# Side-chain replacements in a minibinder against MraZ

The target is the transcriptional regulator MraZ from Tissierellia bacterium.

Target sequence: MFGQNTHAVDPKGRVNIPMKFRDKLGETFYLVKSTDQCLDVFPAPAWEELQRKIQQASQFNKAIKDYQRIVISSAVESSTDRQGRVLIPQNLRDFAQIEKEIMIAGLGERLEIWALDKWNERYAVEDVDMDAIAEELAKLGV

Starting binder sequence: SAELRAEREAYITEIRKILARYLRRKARGRPLSPAEYKSAQIDLVRLFEPIELLEELIAEIEEEEANQ

Modelled complex:
Amino acid sequence: MFGQNTHAVDPKGRVNIPMKFRDKLGETFYLVKSTDQCLDVFPAPAWEELQRKIQQASQFNKAIKDYQRIVISSAVESSTDRQGRVLIPQNLRDFAQIEKEIMIAGLGERLEIWALDKWNERYAVEDVDMDAIAEELAKLGV
Amino acid sequence: SAELRAEREAYITEIRKILARYLRRKARGRPLSPAEYKSAQIDLVRLFEPIELLEELIAEIEEEEANQ
Repeated sequence: MFGQNTHAVDPKGRVNIPMKFRDKLGETFYLVKSTDQCLDVFPAPAWEELQRKIQQASQFNKAIKDYQRIVISSAVESSTDRQGRVLIPQNLRDFAQIEKEIMIAGLGERLEIWALDKWNERYAVEDVDMDAIAEELAKLGV
Repeated sequence: SAELRAEREAYITEIRKILARYLRRKARGRPLSPAEYKSAQIDLVRLFEPIELLEELIAEIEEEEANQ
């Protein structure tokens, strides 16, 4: 899942999921507090796979495991309604400082939901030289 | 593991698509608009994050396997 889409949250805290993402999310998915100032949205298979990968990598790293447990404990099982809307619970909206305007952005197997002002702050000064990156990838045979 | 490497390759493939579009538009005299360029820059930055994480996970798993 890739791409950037601005949306609005209704007064009850519901948001329309972009049509291009609905099939990939499936019937059941998870809203999770991110280590960033946003929410992560995982399809159920992707959430289960992420937990398996973390368990493999974190067997002996207690600090990473404890931090990840805090994030995992925030997970809320969700689904879209018949109109493709999902309720973002108040505690998750408070965490991400979501009021009205949001950014919904895909990143592989997950979506992120940002308050639009937090998204703009996070990426306001990003300056990526695309010619330089293309040159570096060519040198590495990518 | 092979699964994690395949996932990493999917992010690299998306980076290639973004750069190919950028280069193609530039070569055809139809460069990305300022808004399109900014959106592509953000997408690139965000695609590097999971690659770095996957590289760390792969290294940890391979180190664990080597200790068996």

All structures and binding outcomes here are computed predictions, and none comes from an assay.

## Trial 1: Q41L+I42V+F48R

Predicted affinity is essentially unchanged by Q41L+I42V+F48R, so the starting design remains the parent sequence. All three sit in binder helix 2. L41 gives up glutamine's hydrogen bonds to target D127 and V128 for broader contact with V125 and V128 through M130. V42 stays against target W119 and Y123, while R48 leaves target I133 for a salt bridge with E136. Binder L19 loses target I133 and L137, so gains and losses may cancel.

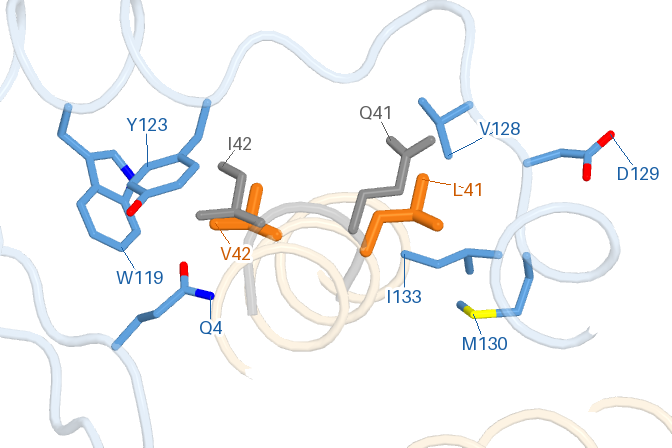
Q41L+I42V beside target W119, Y123, V128 and M130, with old side chains gray, new ones orange and target residues blue. Only one of the repeated predictions is pictured each time, with dashes for its possible hydrogen bonds; the description keeps to bonds found in a majority of the models.

## Trial 2: E7R+I42A+P50L

With E7R+I42A+P50L, computed binding goes down sharply, and no reliable complex emerges. In the parent sequence, E7 of helix 1 pairs with target K53, which arginine would tend to repel. Alanine is probably too short to cover target W119 and Y123 as I42 does, while P50 only grazes target L107.

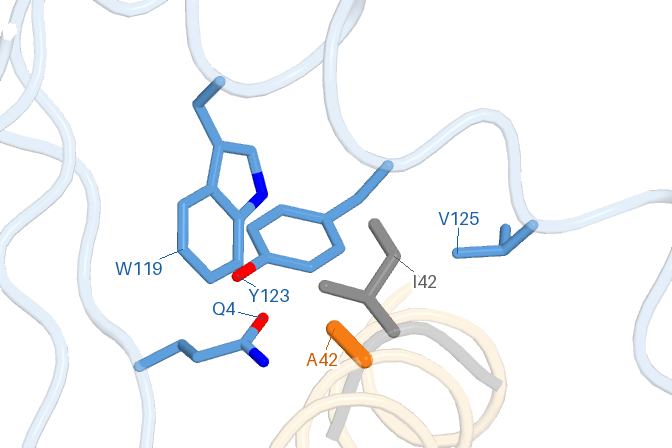
I42A near target Q4, W119, Y123 and V125.

## Trial 3: E7R+Y22F+K38A+I42A

Predicted affinity falls steeply for E7R+Y22F+K38A+I42A, leaving the binder's placement uncertain. Besides repeating the charge reversal and the truncation of trial 2, this set removes the Y22 hydroxyl that bonds to target D131. It also removes the K38 amine that reaches the target backbone at Y123 and E126.

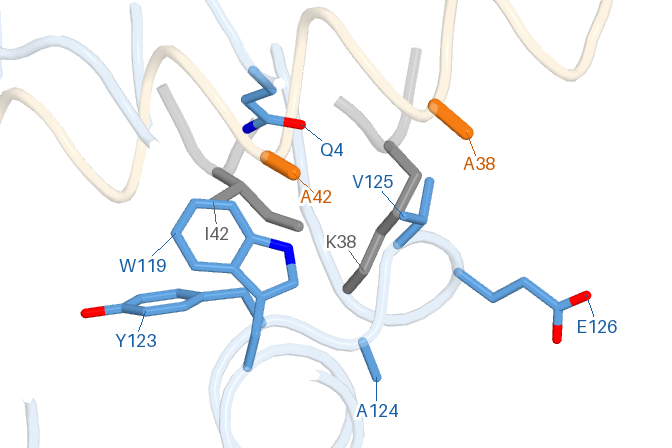
I42A+K38A with target W119, Y123, V125 and E126.

## Trial 4: R16Y+K26L+K38V+S39A

R16Y+K26L+K38V+S39A sends computed binding far down, without a dependable model of the complex. Tyrosine replaces a flexible arginine against target V142. The other new side chains are nonpolar and cannot reproduce the K26 salt bridge to target D131, the K38 bonds to the target backbone or the S39 side-chain bond to target Q4.

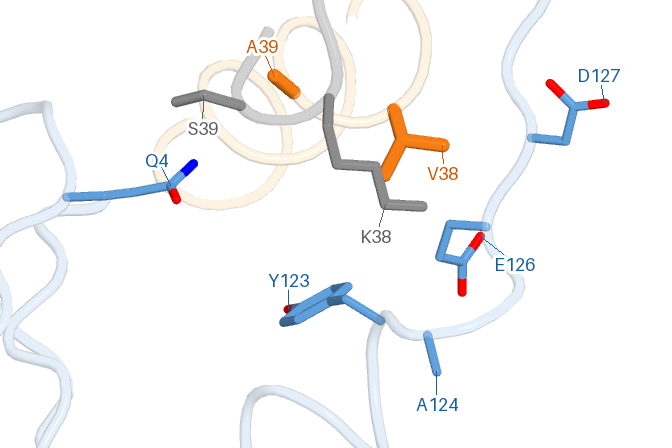
K38V+S39A overlaid on the parent pose, near target Q4, Y123 and E126.

## Trial 5: E14L+L32F+I42L+R46H

A large fall in predicted affinity follows E14L+L32F+I42L+R46H, and the binding mode is unresolved. In the parent sequence, R46 of helix 2 forms a salt bridge with target E112 and hydrogen bonds with Y123 and the G106 backbone. Histidine, shorter and mostly neutral, is unlikely to sustain that network. The other replacements alter side chains beside target F2, M130 and W119, so the cause is not isolated.

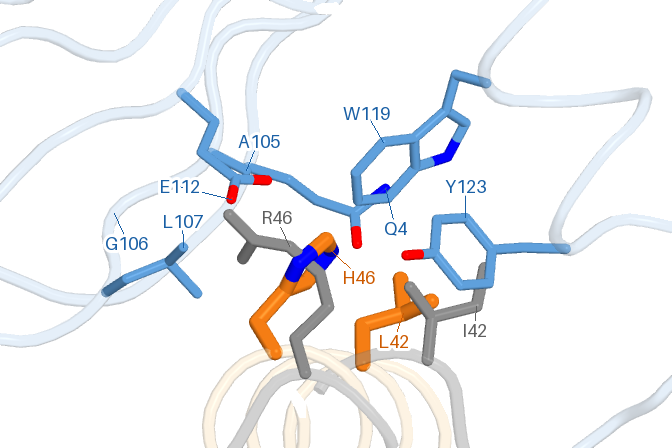
R46H+I42L among target G106, E112, W119 and Y123.

## Trial 6: E7D+L19R+K38Y+F48L

Computed binding goes down heavily with E7D+L19R+K38Y+F48L, which yields no trustworthy pose. L19 of helix 1 lies against target M130, I133, A134 and L137, a nonpolar helical face where arginine's charge could be costly. The set also shortens the acid paired with target K53, removes the K38 amine and shrinks the side chain against target I133.

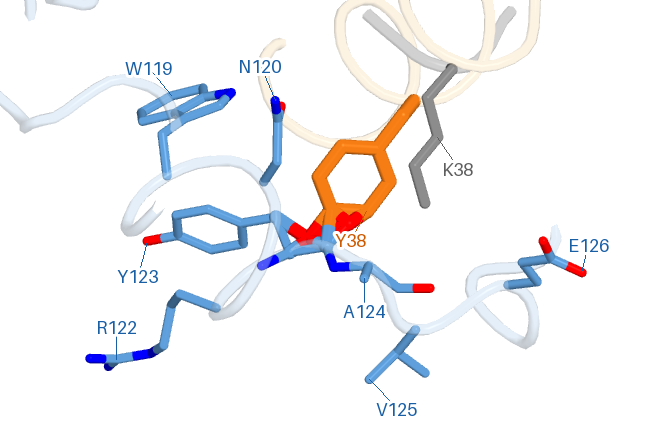
K38Y near target Y123, V125 and E126.

## Trial 7: E14V+K26P+R46M+L57F

For E14V+K26P+R46M+L57F, predicted affinity falls a long way and the docking is uncertain. Methionine keeps much of the length of R46 but lacks the charge for target E112. Proline removes the K26 salt bridge to target D131 and may distort binder helix 1. E14 touches target F2 in the parent sequence, whereas L57 has no lasting contact.

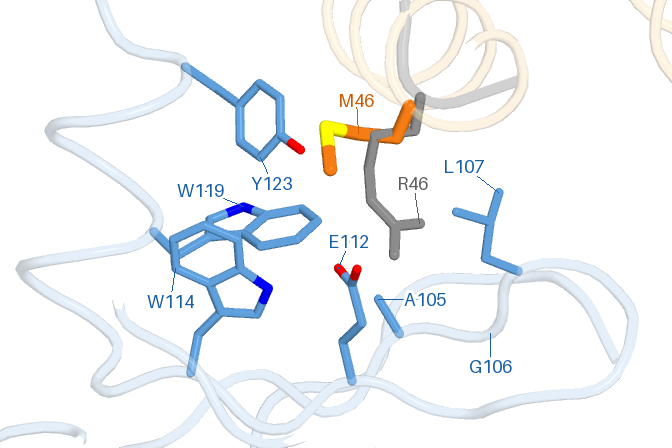
R46M superimposed on the parent pose, with target G106, E112, W119 and Y123.

## Trial 8: L4R+L19F+R46Y+F48V

L4R+L19F+R46Y+F48V brings a large drop in computed binding, with no credible arrangement of the chains. R4 puts a positive charge where leucine meets target K53, and Y46 cannot form a salt bridge with target E112. Enlarging L19 and shrinking F48 may also upset the fit around target I133.

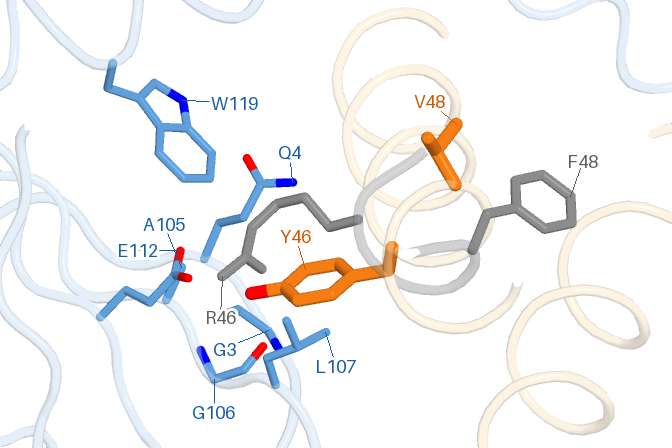
R46Y+F48V placed on the parent pose, near target G106, L107, E112 and W119.

## Trial 9: A10M+S39E+I42V+E49D

Predicted affinity rises with A10M+S39E+I42V+E49D, and this variant becomes the parent sequence. M10 reaches from helix 1 to target F2 and G108, where alanine makes no stable contact. E39 keeps only the backbone hydrogen bond to target Q4, V42 retains target W119 and Y123, and the shorter D49 loses the salt bridge to target R122. The added nonpolar contact of M10 is a plausible source of the gain, though it is never tested alone.

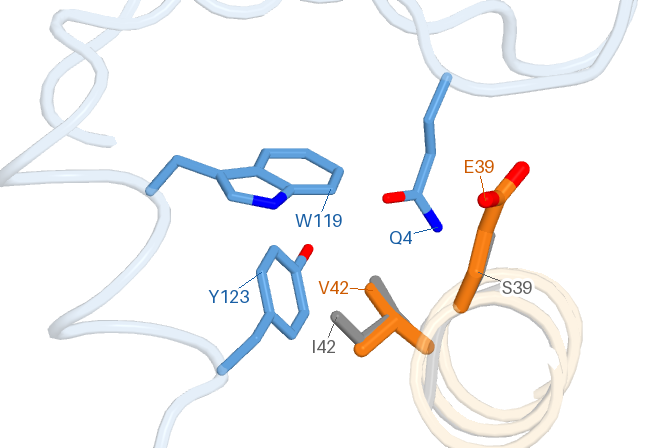
I42V+S39E beside target Q4, W119 and Y123.

## Trial 10: I15A+Q41L+F48R

Computed binding goes up strongly with I15A+Q41L+F48R, and all three are carried into the new parent sequence. L41 trades hydrogen bonds for contact with target V125, V128, D129, M130 and I133, a largely nonpolar patch. R48 rests its aliphatic stem on target I133 and L137 and pairs its charge with E136. A15, like isoleucine before it, only brushes the target. Binder R8 and R16 gain bonds to the target backbone at L140 and G141, while binder E7 and Y22 lose their links to target K53 and D131.

Q41L and F48R also appear in trial 1, without a net predicted gain. The difference may come from I15A or from the inherited A10M+S39E+E49D, and the contacts do not settle which.

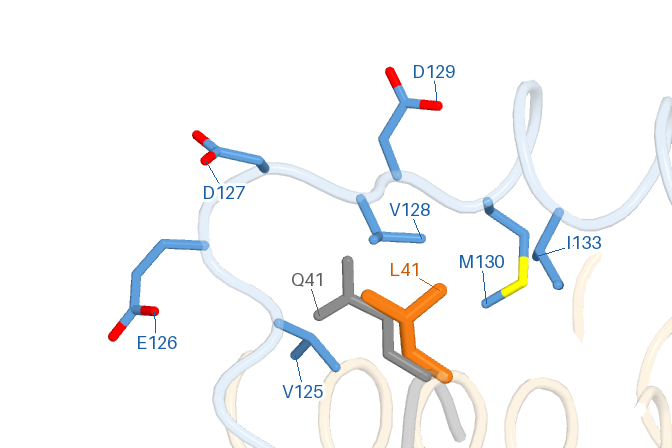
Q41L among target V125, V128, D129, M130 and I133.

## Trial 11: E39K+D43E+L47I+D49P

After E39K+D43E+L47I+D49P, predicted affinity falls sharply and the complex is poorly defined. E39 and D43 both hydrogen-bond to Q4 in a target strand, and the replacements reverse one charge and lengthen the other side chain. Isoleucine reshapes the contact with target F2. D49 hardly meets the target, but proline there could disrupt binder helix 2.

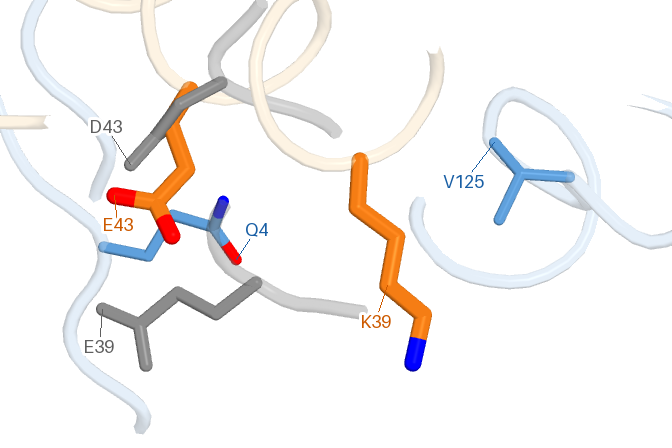
E39K+D43E mapped onto the parent pose, with target Q4 and V125.

## Trial 12: E14L+Y22F+V42R+E52G

E14L+Y22F+V42R+E52G takes computed binding far down. R42 makes new hydrogen bonds to target N120 and the Y123 backbone but loses valine's contacts with Q4 and W119, and the binder shifts. F22 keeps target M130, while L14 and G52 only skim target F2 and L140. Binder M10 and Y11 lose target F2 and G108, respectively. The new bonds apparently do not make up for the looser fit.

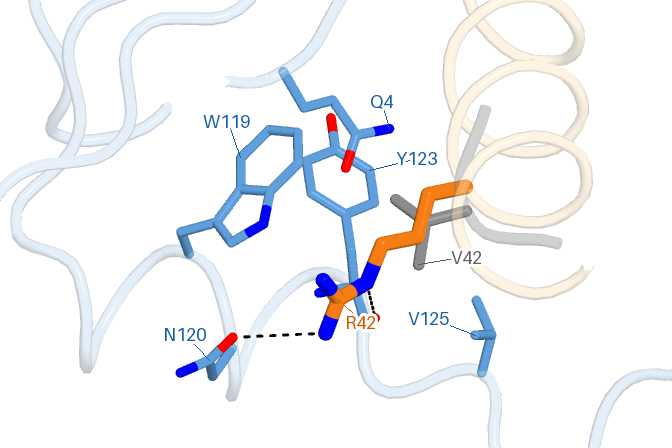
V42R with target W119, N120, Y123 and V125.

## Trial 13: L41F+V42A+L47V+R48E

Predicted affinity falls markedly with L41F+V42A+L47V+R48E, and no pose can be assigned with confidence. E48 would face target E136 with a like charge in place of a salt bridge. A42 and V47 offer less surface to target W119, Y123 and F2, and the rigid F41 ring may not fit where leucine does.

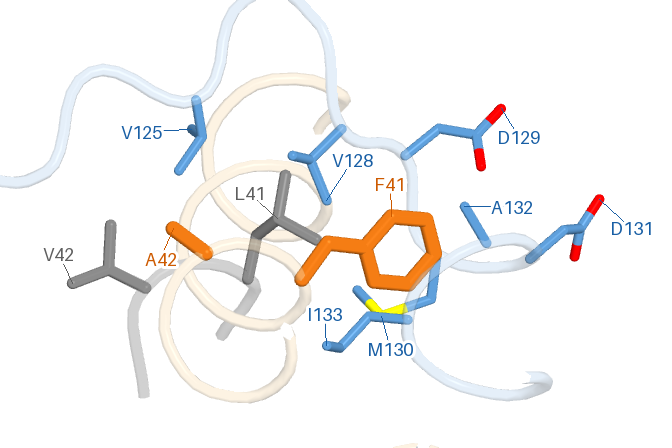
L41F+V42A set on the parent pose, near target V125, V128, M130 and I133.

## Trial 14: E14A+R16K+L44M+E55Q

Computed binding goes down substantially for E14A+R16K+L44M+E55Q. K16 still touches target V142 but loses arginine's bond to the G141 backbone. A14, M44 and Q55 keep their predecessors' partners, with M44 against target M130, I133 and L137. Elsewhere, binder M10 leaves target F2, binder L41 leaves target M130, and binder R46 loses its bond to target Y123. These scattered losses may add up, but they do not clearly explain so large a fall.

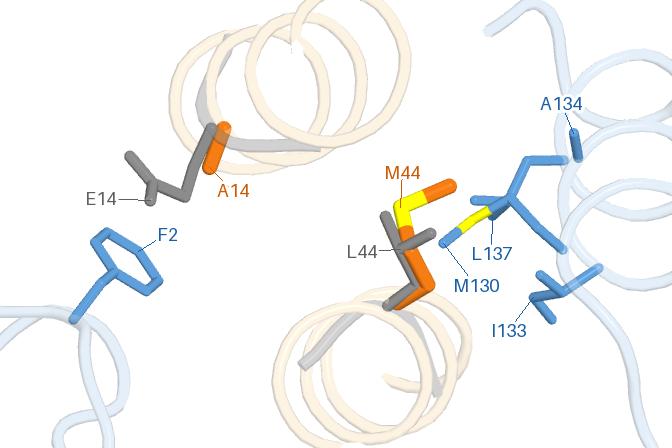
L44M+E14A with target F2, M130, I133 and L137.

## Trial 15: R16I+Y37F+K38P+E52K

With R16I+Y37F+K38P+E52K, predicted affinity falls steeply and the interface cannot be modelled reliably. Isoleucine cannot donate the R16 hydrogen bond to target G141, and phenylalanine lacks the hydroxyl of Y37, which bonds to the target M130 backbone. K38 is by now only a marginal contact, but proline may perturb helix 2. K52 reverses a charge beside target L140.

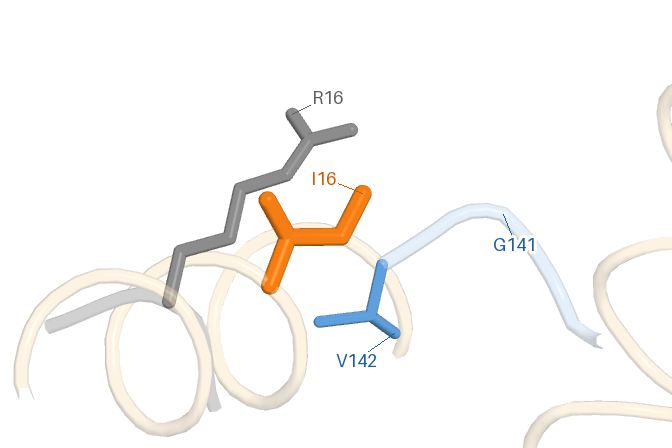
R16I overlaid on the parent pose, next to target G141 and V142.

## Trial 16: E14L+R16I+D43E

E14L+R16I+D43E produces a large decline in computed binding and no dependable pose. Making helix 1 more hydrophobic beside target F2 and V142 removes the side chain that bonds to target G141. E43 keeps aspartate's charge, but its extra length may misalign the bond to target Q4.

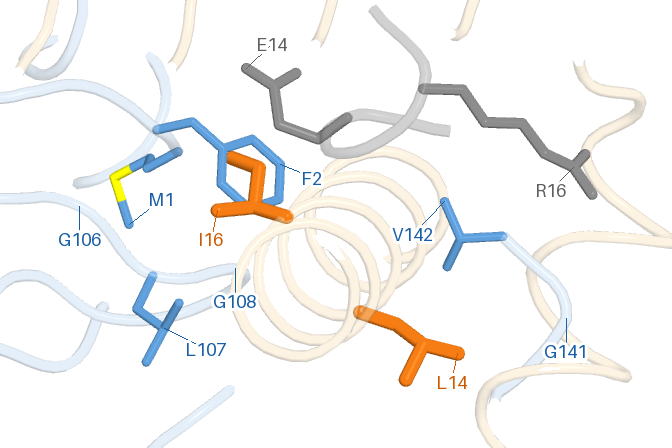
R16I+E14L superimposed on the parent pose, near target F2, G141 and V142.

## Trial 17: R16H+Y37E+E39T+R46F

Predicted affinity falls greatly with R16H+Y37E+E39T+R46F. F46 sits among target A105, L107, E112, W119 and Y123 but makes none of arginine's polar bonds. H16 and E37 still touch target V142 and M130 yet lose their bonds to the target backbone, and T39 loses target Q4. Binder D49 gains a salt bridge with target R122, which seems too little to offset these losses.

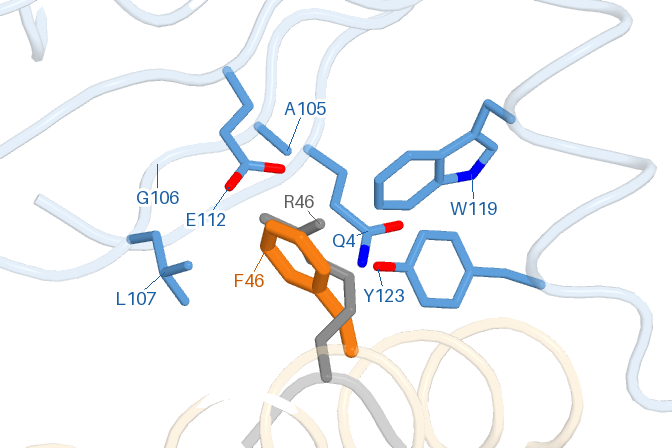
R46F among target A105, L107, E112, W119 and Y123.

## The final design and what the predictions favor

The best design is that of trial 10, which carries A10M+I15A+S39E+Q41L+I42V+F48R+E49D. Its predicted affinity is far above that of the start, and its interface is modelled with confidence.

Final binder sequence: SAELRAEREMYITEARKILARYLRRKARGRPLSPAEYKEALVDLVRLRDPIELLEELIAEIEEEEANQ

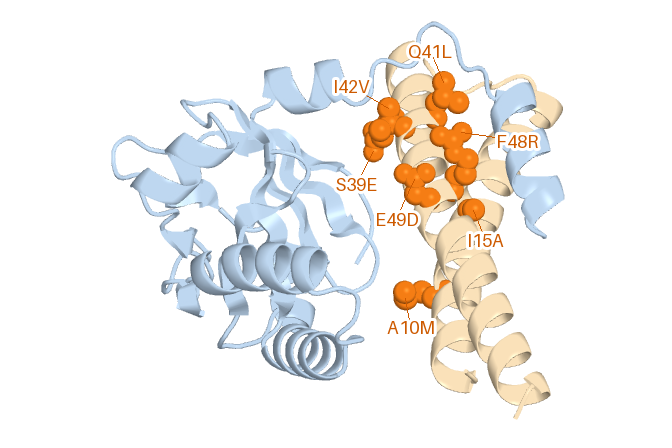
The whole final complex, with the target pale blue, the binder pale orange and side chains that differ from the start as orange spheres.

Every trial combines replacements, so preferences at single positions are inferences. The predictions favor a nonpolar core on binder helix 2: leucine at 41 and 44 against target M130 and I133, and a compact branched residue such as valine at 42 against target W119 and Y123. Binder M10, Y11, E14 and L47 together cover target F2.

Around this core, they favor polar side chains of the right reach. Binder R46 engages target E112, G106 and Y123, and binder R48 combines nonpolar contact with a salt bridge to target E136. Binder R8, R16 and Y37 bond to the target backbone, and binder D43 to target Q4.

Computed binding goes down in every trial that replaces R46, R16 or E14, or that puts alanine, leucine or arginine at 42. The predictions also argue against an acid facing target E136, a longer side chain at 43, new prolines in the helices, and giving up a well-placed polar bond merely to add hydrophobic surface.